How does a small helical protein hold on to a surface that is greasy in the middle and charged around the edge? That is the problem posed by this site on a C1q domain-containing protein from the mussel Dreissena polymorpha, whose sequence here may be one domain of the whole. Exposed hydrophobic side chains want to be covered by others like them. Close by sit lysines and aspartates, which reward opposite charges and penalize matching ones, and strands whose backbone can still form hydrogen bonds. The binder is a 94-residue minibinder. Every structure and every change in binding described here is a model's computed estimate, not a laboratory measurement.

Target sequence: MPPPKPLKRQIPERIAFCAGQSAHHVDNLDVHQTILFDEVFSNVGNAYNPNSGVFRVSVSGYYVMSLVYNAGVKTGGITDRYLEVVSNGVKLGDVIVDSSSSPLASATKVWVFHLQRGTDVWVRTTTFGISPNDVHGHSHTMLTGWLLYDD
Starting binder sequence: MSEEEKEKEYKRLLKEAKRLIRKMSELLTGMNQNNPTEEQIKANRKILREMRKYLRELKAGGFDELYNEFKIIVDGVVEESKEILEKYEKQKKQ

Here is the predicted structure of the unmutated complex.
């Protein structure tokens, strides 16, 4: 006989993804260019599309999101590199790395965002970094997200 | 101006440019998340004036590579600032 259903709680929707880049290095990135995280490590609920780089919010709620940004070395001049997380093109947050270091610099931020069903979320370059921007892949630059609480 | 004096001036201008870029990035994030306040609009104008001041100093000092890098960023900041403020002004007229 199957076990009885729990009477007091519903199990929340399961939405979780973690993706990186298969390429070692991506450079010559334009302003507001979408970062494609094509190497999927997990994609529970299939909400992340590795072909577009877009996370589609299928359940309104609070999401934990983390971005690790690894950038190539730049000597001289303005060395800060920026990536931003956007919701339908509106900036939610950013990660800044000073790429003047050797070895390659890395920075991480973690957020909790309230997101509405039907919203698209993606990572892109910004107006604040030096063109061309670059991203180091192979699990060095990664996007992670999961549903913490539904509404 | 000696080479040593030029190097000190370059480092000073670079430090100021990086500071203003980060300050503007934080400001524009806040202005994008909600309708901009009058304080944020004033801060945006003030930081843009400072950015343009340092662009002129970079050009006058002959620091062409840094000038070109900073100019690209400042031009993008001007465009993003315009978009935010135009969106806000349209909402006010309703």
């Amino acid at each position: 006989m199957p076990p009885p259903k729990p009477l007091k709680r519903q199990i929340p929707e399961r939405i979780a993804f973690c993706a990186g880049q298969s390429a070692h290095h991506v450079d010559n990135l334009d302003v507001h260019q979408t970062i494609l995280f094509d190497e999927v490590f997990s994609n529970v609920g299939n909400a992340y599309n590795p072909n577009s780089g877009v996370f589609r919010v299928s359940v309104s709620g609070y999401y934990v999101m983390s971005l690790v940004y690894n950038a190539g070395v730049k000597t001289g001049g303005i060395t800060d590199r920026y990536l931003e997380v956007v919701s339908n093109g509106v900036k939610l947050g950013d990660v800044i790395v000073d790429s003047s270091s050797s070895p390659l610099a890395s920075a991480t931020k973690v957020w909790v965002f309230h997101l509405q069903r039907g919203t698209d979320v993606w990572v892109r370059t910004t107006t604040f970094g030096i063109s061309p921007n670059d991203v180091h892949g192979h699990s060095h630059t990664m996007l992670t997200g999961w549903l913490l609480y539904d509404d | 101006m000696s080479e040593e004096e030029k190097e000190k001036e370059y480092k000073r201008l670079l430090k100021e440019a990086k500071r203003l870029i980060r300050k503007m990035s934080e400001l524009l994030t806040g202005m994008n998340q909600n309708n901009p306040t009058e304080e944020q609009i004033k801060a945006n104008r003030k930081i843009l004036r400072e950015m343009r001041k340092y662009l002129r100093e970079l050009k006058a000092g002959g620091f062409d590579e840094l000038y070109n890098e900073f100019k690209i960023i400042v031009d993008g900041v001007v465009e993003e600032s315009k978009e935010i403020l135009e969106k806000y002004e349209k909402q006010k007229k309703q």

What does the starting design offer this surface? Its helix 1 and helix 3 lie across the target. The binder's L14, I21, L66, F70 and I73 cover the target's I78, while its I21, M24, S25, L28, I73 and V77 surround the target's F128. Charged and polar groups work around them: binder K18 pairs with target D98, R22 with D80 and E69 with K74, while E80 hydrogen-bonds to T127 and T29 to K91. This design is the first baseline. A candidate replaces it only if its predicted binding is better; otherwise its edits are dropped.

What happens when the loop after helix 1 takes N32->D and helix 2 takes R45->E? The predicted effect is strongly positive, and this candidate becomes the baseline. N32 only grazes the target's V90, whereas D32 rests firmly against it. Nearby, the backbones of S25 and G30 now hydrogen-bond to K91, and that of Q33 to G89. Residue 45 has no lasting target contact before or after. An acidic side chain may suit the neighborhood of the positively charged K91, but the two edits arrive together, so neither can be given the credit.

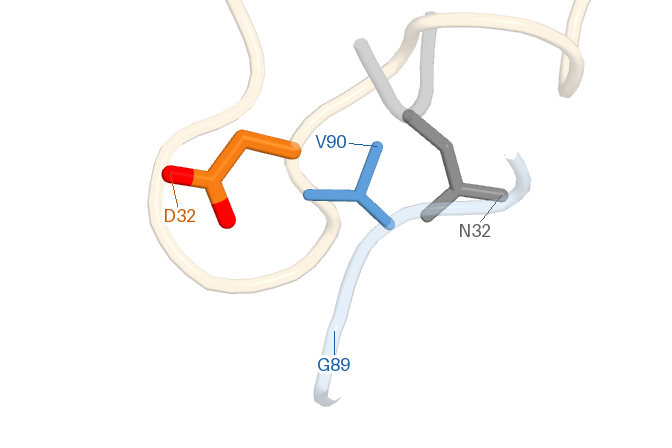
Close-up of N32->D beside target residues G89 and V90, with the old side chain in gray, the new one in orange and the target in blue. Throughout, dashed lines are the polar contacts of just the one model drawn; the text follows the consensus of the predictions, so the two can differ.

Can L14->A on helix 1 be combined with L66->Y on helix 3? Predicted affinity falls, and the baseline stands. L14 and L66 both cover the target's I78. A14 no longer reaches the target, while Y66 touches both G77 and I78. K18 also regains its salt bridge with D98, which evidently does not make up the difference. Alanine is probably too small to replace leucine's greasy surface, though this pair cannot show which edit does the harm.

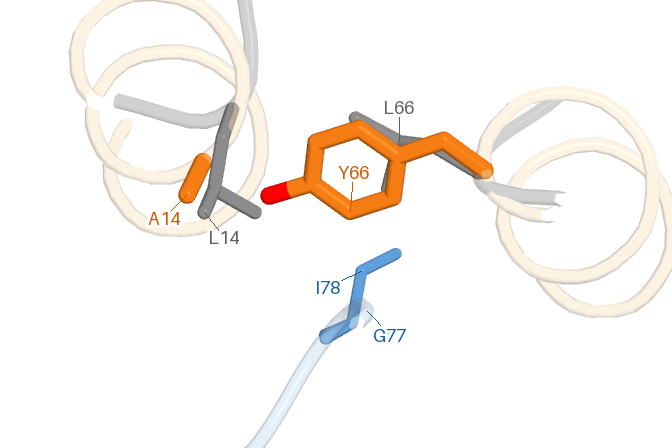
Close-up of L66->Y and L14->A, with target residues G77 and I78.

What if S25, near the end of helix 1, becomes a tyrosine, S25->Y? The predicted effect is negative, and large. The small serine touches Y82 and F128, its side chain hydrogen-bonds to K91 and D94, and its backbone bonds to K91 as well. Y25 keeps the touch on Y82 and F128 and the bond to D94, but loses both links to K91. Elsewhere, L14 comes away from I78 and G30 loses its backbone bond to K91. Tyrosine's bulk is a likely reason, since the position seems to suit a small polar residue.

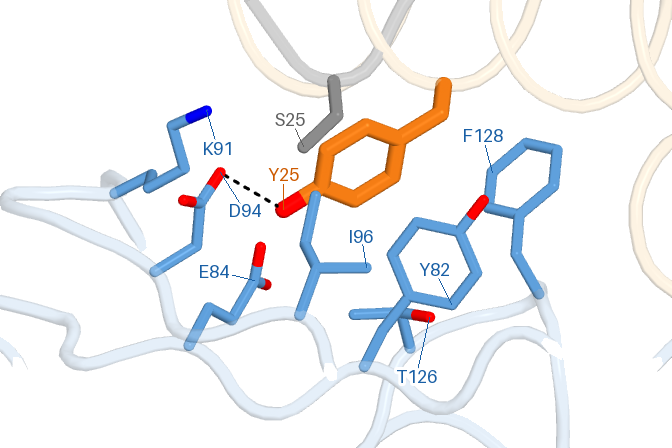
Close-up of S25->Y, with target residues including Y82, K91, D94 and F128.

Would a larger hydrophobic side chain serve better at position 14 of helix 1, through L14->F? Predicted affinity falls again, and the edit is not kept. L14 lies against I78, but F14 merely brushes G77 and T79. Y10 loses its hydrogen bond to the backbone of G77, and F70 its contact with I78. K18 gains salt bridges with D80 and D98, yet the candidate still falls short. The added size of phenylalanine seems to fit poorly here.

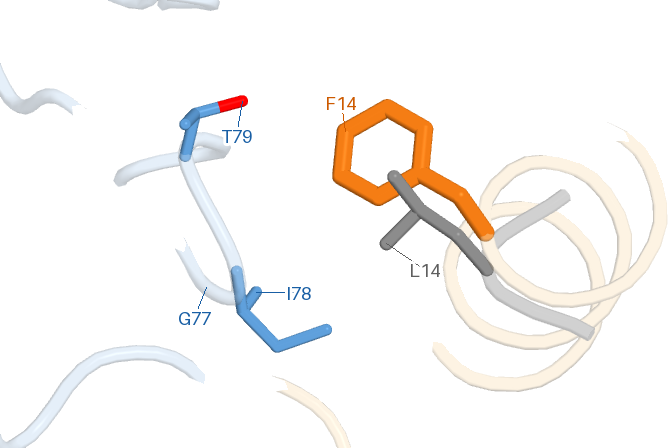
Close-up of L14->F, with target residues G77, I78 and T79.

Can an aromatic ring stand in for the acid near the end of helix 3, in E80->Y? It cannot, by this prediction: the effect is negative. E80 hydrogen-bonds to the target's T127 and lies against it, while Y80 finds no lasting contact. I73 also loses its touch on I78, and Q33 its backbone bond to G89. The simplest inference is that the charged, polar glutamate suits T127 better than a bulky ring does.

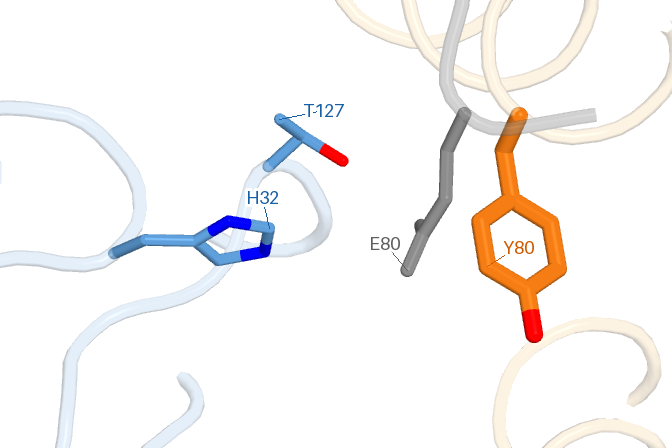
Close-up of E80->Y, with target residues H32 and T127.

What do G30->E in the loop and E69->M on helix 3 do together? Predicted affinity falls sharply. In the baseline, the backbone of G30 bonds to the backbone of K91, while the side chain of E69 forms a salt bridge with K74 and a hydrogen bond to the backbone of I78. The candidate's placement on the target is too uncertain for its new contacts to be read. Methionine carries no charge, so it cannot keep the salt bridge with K74, but how much of the loss belongs to each edit remains open.

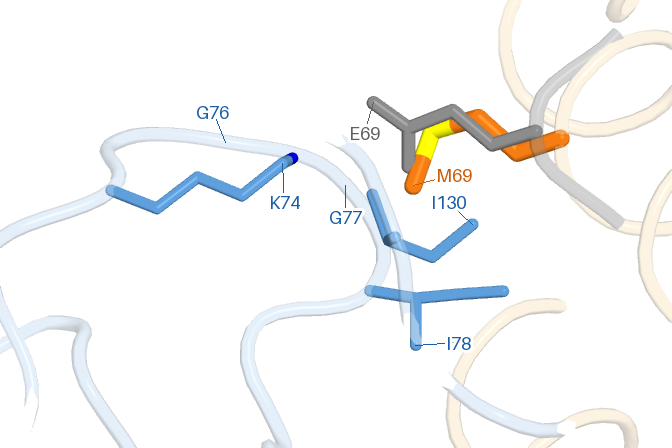
Close-up of E69->M, with the variant laid onto the earlier design's pose and target residues including K74, G77 and I78.

How does the interface take two new aromatics, S25->F on helix 1 and I73->Y on helix 3? Badly: the predicted effect is strongly negative. S25 supplies the polar links to K91 and D94, and I73 covers I78, F128 and I130. Again the model offers no dependable placement for the changed residues. Phenylalanine's side chain cannot hydrogen-bond as serine's does, which may be part of the trouble, but the share due to I73->Y is unknown.

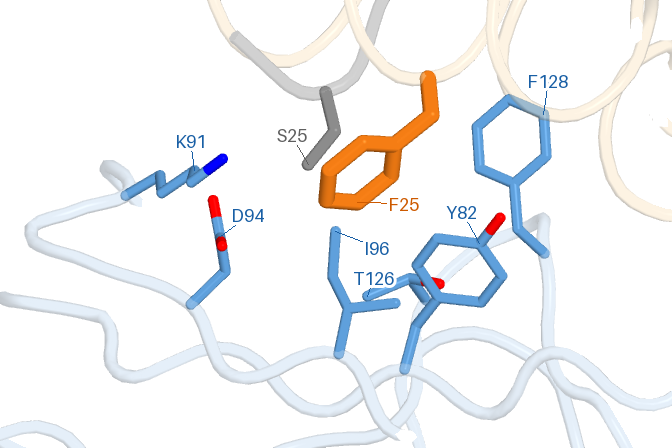
Close-up of S25->F, with target residues including Y82, K91, D94 and F128.

What follows from R22->G on helix 1 with G76->T on helix 3? Predicted affinity drops by a large margin. R22 only skims the target's Y82 in the baseline, and G22 does the same. T76 actually gains ground, settling against the target's V31 and T127 where the binder's glycine merely grazed T127. I73, meanwhile, loses I78. These contacts do not account for so large a fall, and the edits are not separated.

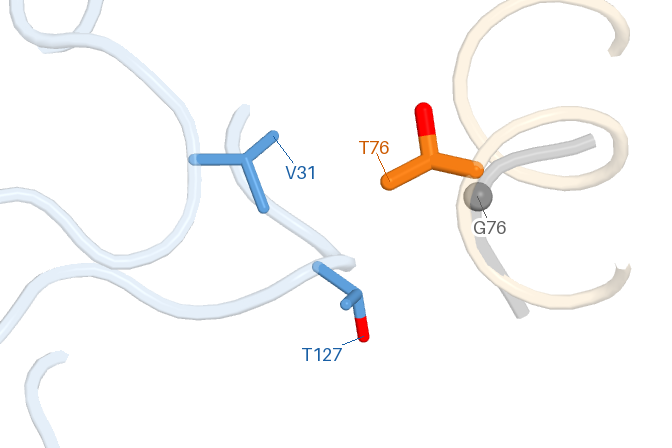
Close-up of G76->T on the binder, with target residues V31 and T127.

Does the loop care whether residue 31 is methionine or phenylalanine, in M31->F? Hardly: predicted affinity is essentially unchanged, so the baseline remains. Both side chains lightly touch G89, V90 and K91. L28 picks up F128, while Y10 loses its bond to the backbone of G77 and E80 no longer rests against T127. With so slight a contact, the identity of this side chain probably matters little.

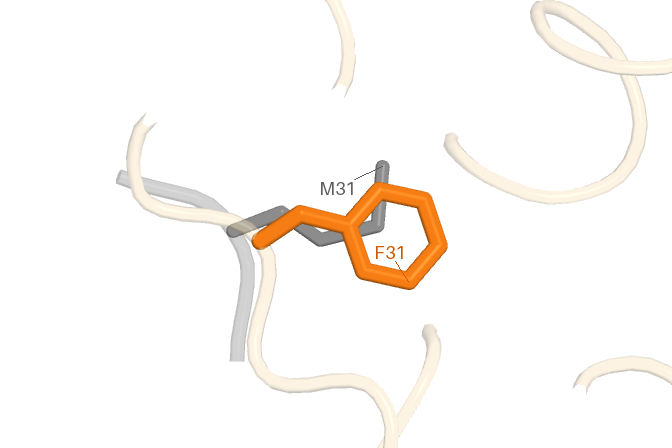
Close-up of M31->F, with no target residue near enough to be drawn.

Is a polar side chain acceptable at position 66 of helix 3, as in L66->Q? The predicted effect is negative. L66 covers I78, and Q66 makes no lasting contact with the target. L28 gains a touch on F128, but the candidate still ranks below the baseline. Polar glutamine is likely a poor partner for greasy I78.

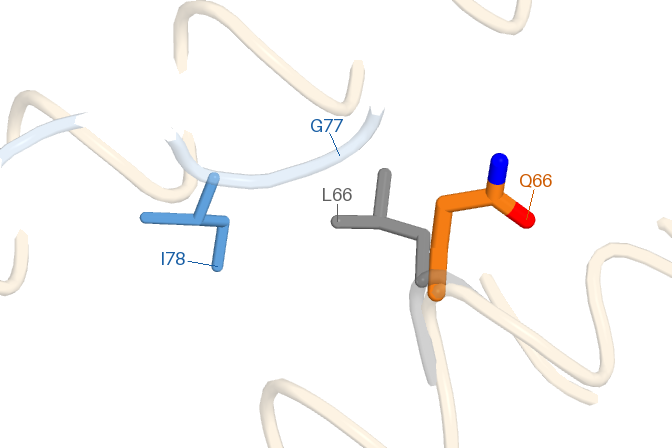
Close-up of L66->Q, with target residues G77 and I78.

What if two core isoleucines are reshaped at once, I21->W on helix 1 and I73->L on helix 3? Predicted affinity falls heavily. I21 covers I78, Y82 and F128, and I73 covers I78, F128 and I130, so both edits strike the hydrophobic center. No reliable placement emerges for W21 or L73. Tryptophan's much greater size could be a burden in a spot that isoleucine already fills, but leucine's part in the loss cannot be ruled out.

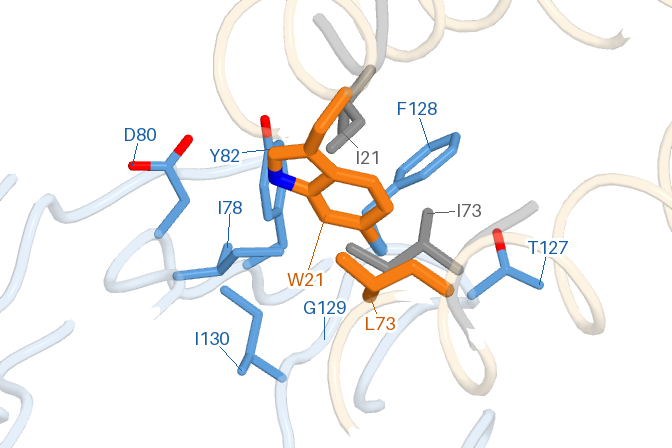
Close-up of I21->W and I73->L, with target residues including I78, Y82, F128 and I130.

Can the end of helix 1 make do with a smaller hydrophobic residue, L28->V? It can, without gain: predicted affinity holds level and the baseline is kept. L28 only skims K91 and F128, while V28 sits more firmly against F128. E80 gains a hydrogen bond to the target's H32, but Q33 loses its backbone bond to G89 and I73 its contact with I130. These gains and losses may simply offset one another.

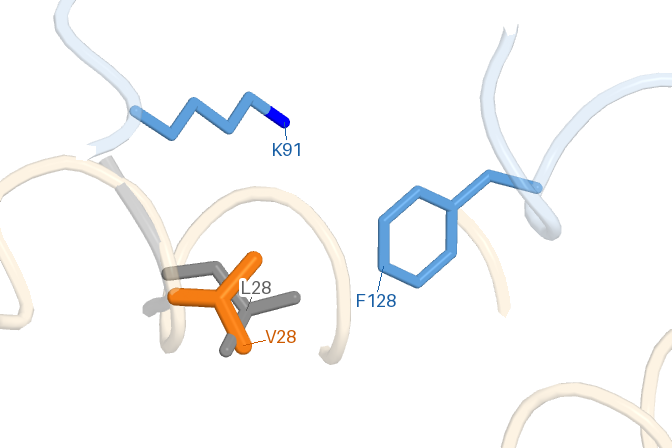
Close-up of L28->V, with target residues K91 and F128.

What happens if the loop goes back to asparagine, D32->N, while helix 3 takes F70->L? The predicted effect is strongly negative. N32 returns to merely grazing V90, and L70 still covers I78 as F70 does. The backbone links from S25 and G30 to K91 vanish, along with the bond from S25 to D94. K18 and T29 gain polar contacts with D98 and K91, without rescuing the candidate. This agrees with a useful role for the acid at position 32, but F70->L may share the blame.

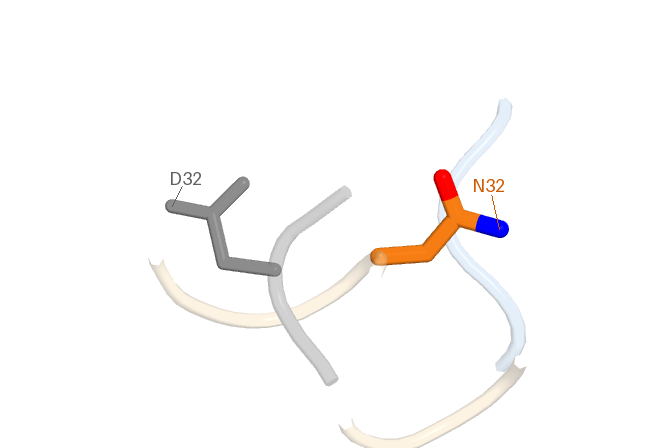
Close-up of D32->N, with the old binder laid onto the new pose and no target residue near enough to be drawn.

And if position 28 of helix 1 receives an aromatic ring, L28->Y? Predicted affinity rises, and Y28 joins D32 and E45 in the baseline. Where L28 only skims K91 and F128, Y28 lies solidly against F128. V28 also settles there without any benefit, so contact alone is not the whole story; the pairing of one aromatic ring with another is a plausible extra.

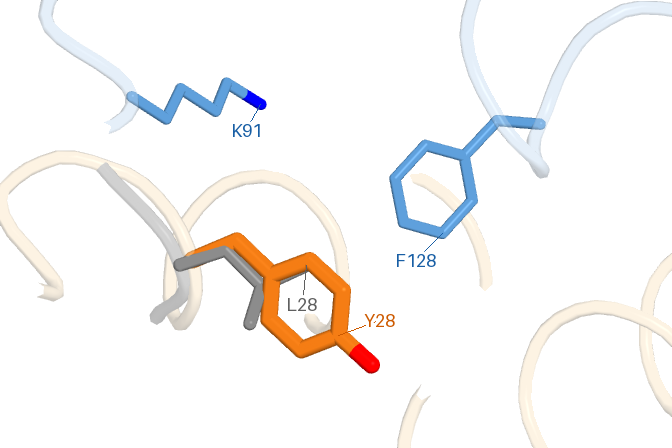
Close-up of L28->Y, with target residues K91 and F128.

How does this baseline respond to R22->Q on helix 1 and L66->Q on helix 3? Predicted affinity falls by a wide margin. R22 lightly touches Y82 and I96, and Q22 lightly touches D80 and Y82. Q66 once more has no lasting hold on the target where L66 covers I78, and S25 loses Y82. The loss of greasy cover at position 66 probably contributes; what R22->Q adds is not isolated.

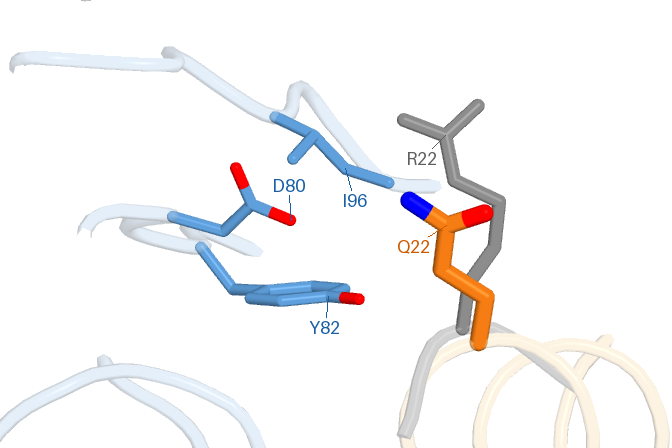
Close-up of R22->Q, with target residues D80, Y82 and I96.

Does L66->Y on helix 3 fare any better by itself? No, the predicted effect is negative. L66 rests on I78, whereas Y66 shifts to the target's G76 and G77. Tyrosine is larger and more polar than leucine, and probably a weaker match for I78.

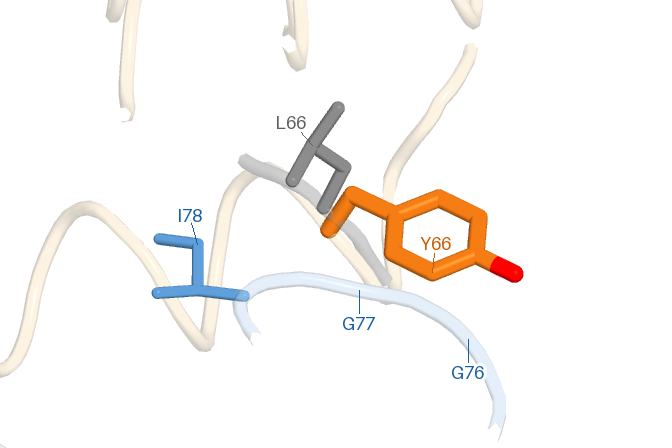
Close-up of L66->Y, with target residues G76, G77 and I78.

Which design, then, stands as the best overall? It is the baseline carrying N32->D, R45->E and L28->Y, with a predicted affinity far above that of the starting design.

Final binder sequence: MSEEEKEKEYKRLLKEAKRLIRKMSELYTGMDQNNPTEEQIKANEKILREMRKYLRELKAGGFDELYNEFKIIVDGVVEESKEILEKYEKQKKQ

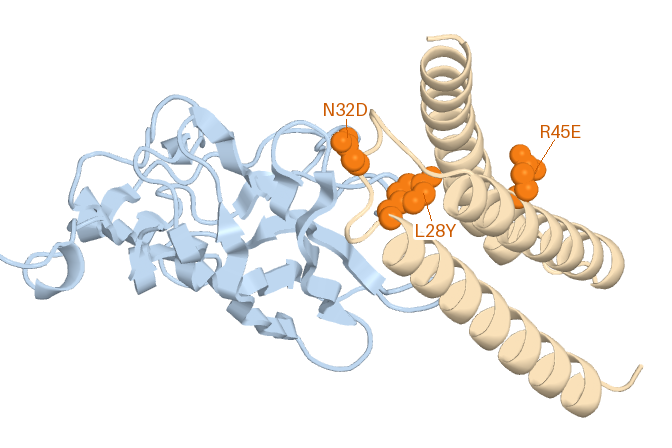
The whole final complex, with the target in pale blue, the binder in pale orange and the side chains that differ from the start shown as orange spheres.

What does this target want from a binder? The predictions favor a hydrophobic center built around I78 and F128. Leucine is the best residue tried at binder positions 14 and 66: phenylalanine at 14, and glutamine or tyrosine at 66, each lower predicted affinity on their own. I21, I73 and F70 cover the same center and are best left alone, though their replacements were tried only alongside other edits. Position 28, facing F128, favors tyrosine, while leucine and valine there are about equal.

Around that center, the predictions favor a small polar S25, which reaches K91 and D94, and an acidic E80 beside T127. They also lean toward D32 in the loop near V90 and K91, E69 opposite K74, and G30, whose backbone meets K91, but with less certainty, because those positions changed only in company. The same doubt covers R22, whose replacements appear only in candidates that do much worse. M31 tolerates phenylalanine, and residue 45 does not touch the target.

What is best avoided is bulk at position 25, lost greasy cover over I78, and the assumption that any new contact is a gain. K18 repeatedly picks up salt bridges in candidates whose predicted affinity falls, so an extra charged pair at the rim does not appear to repay damage elsewhere in the interface.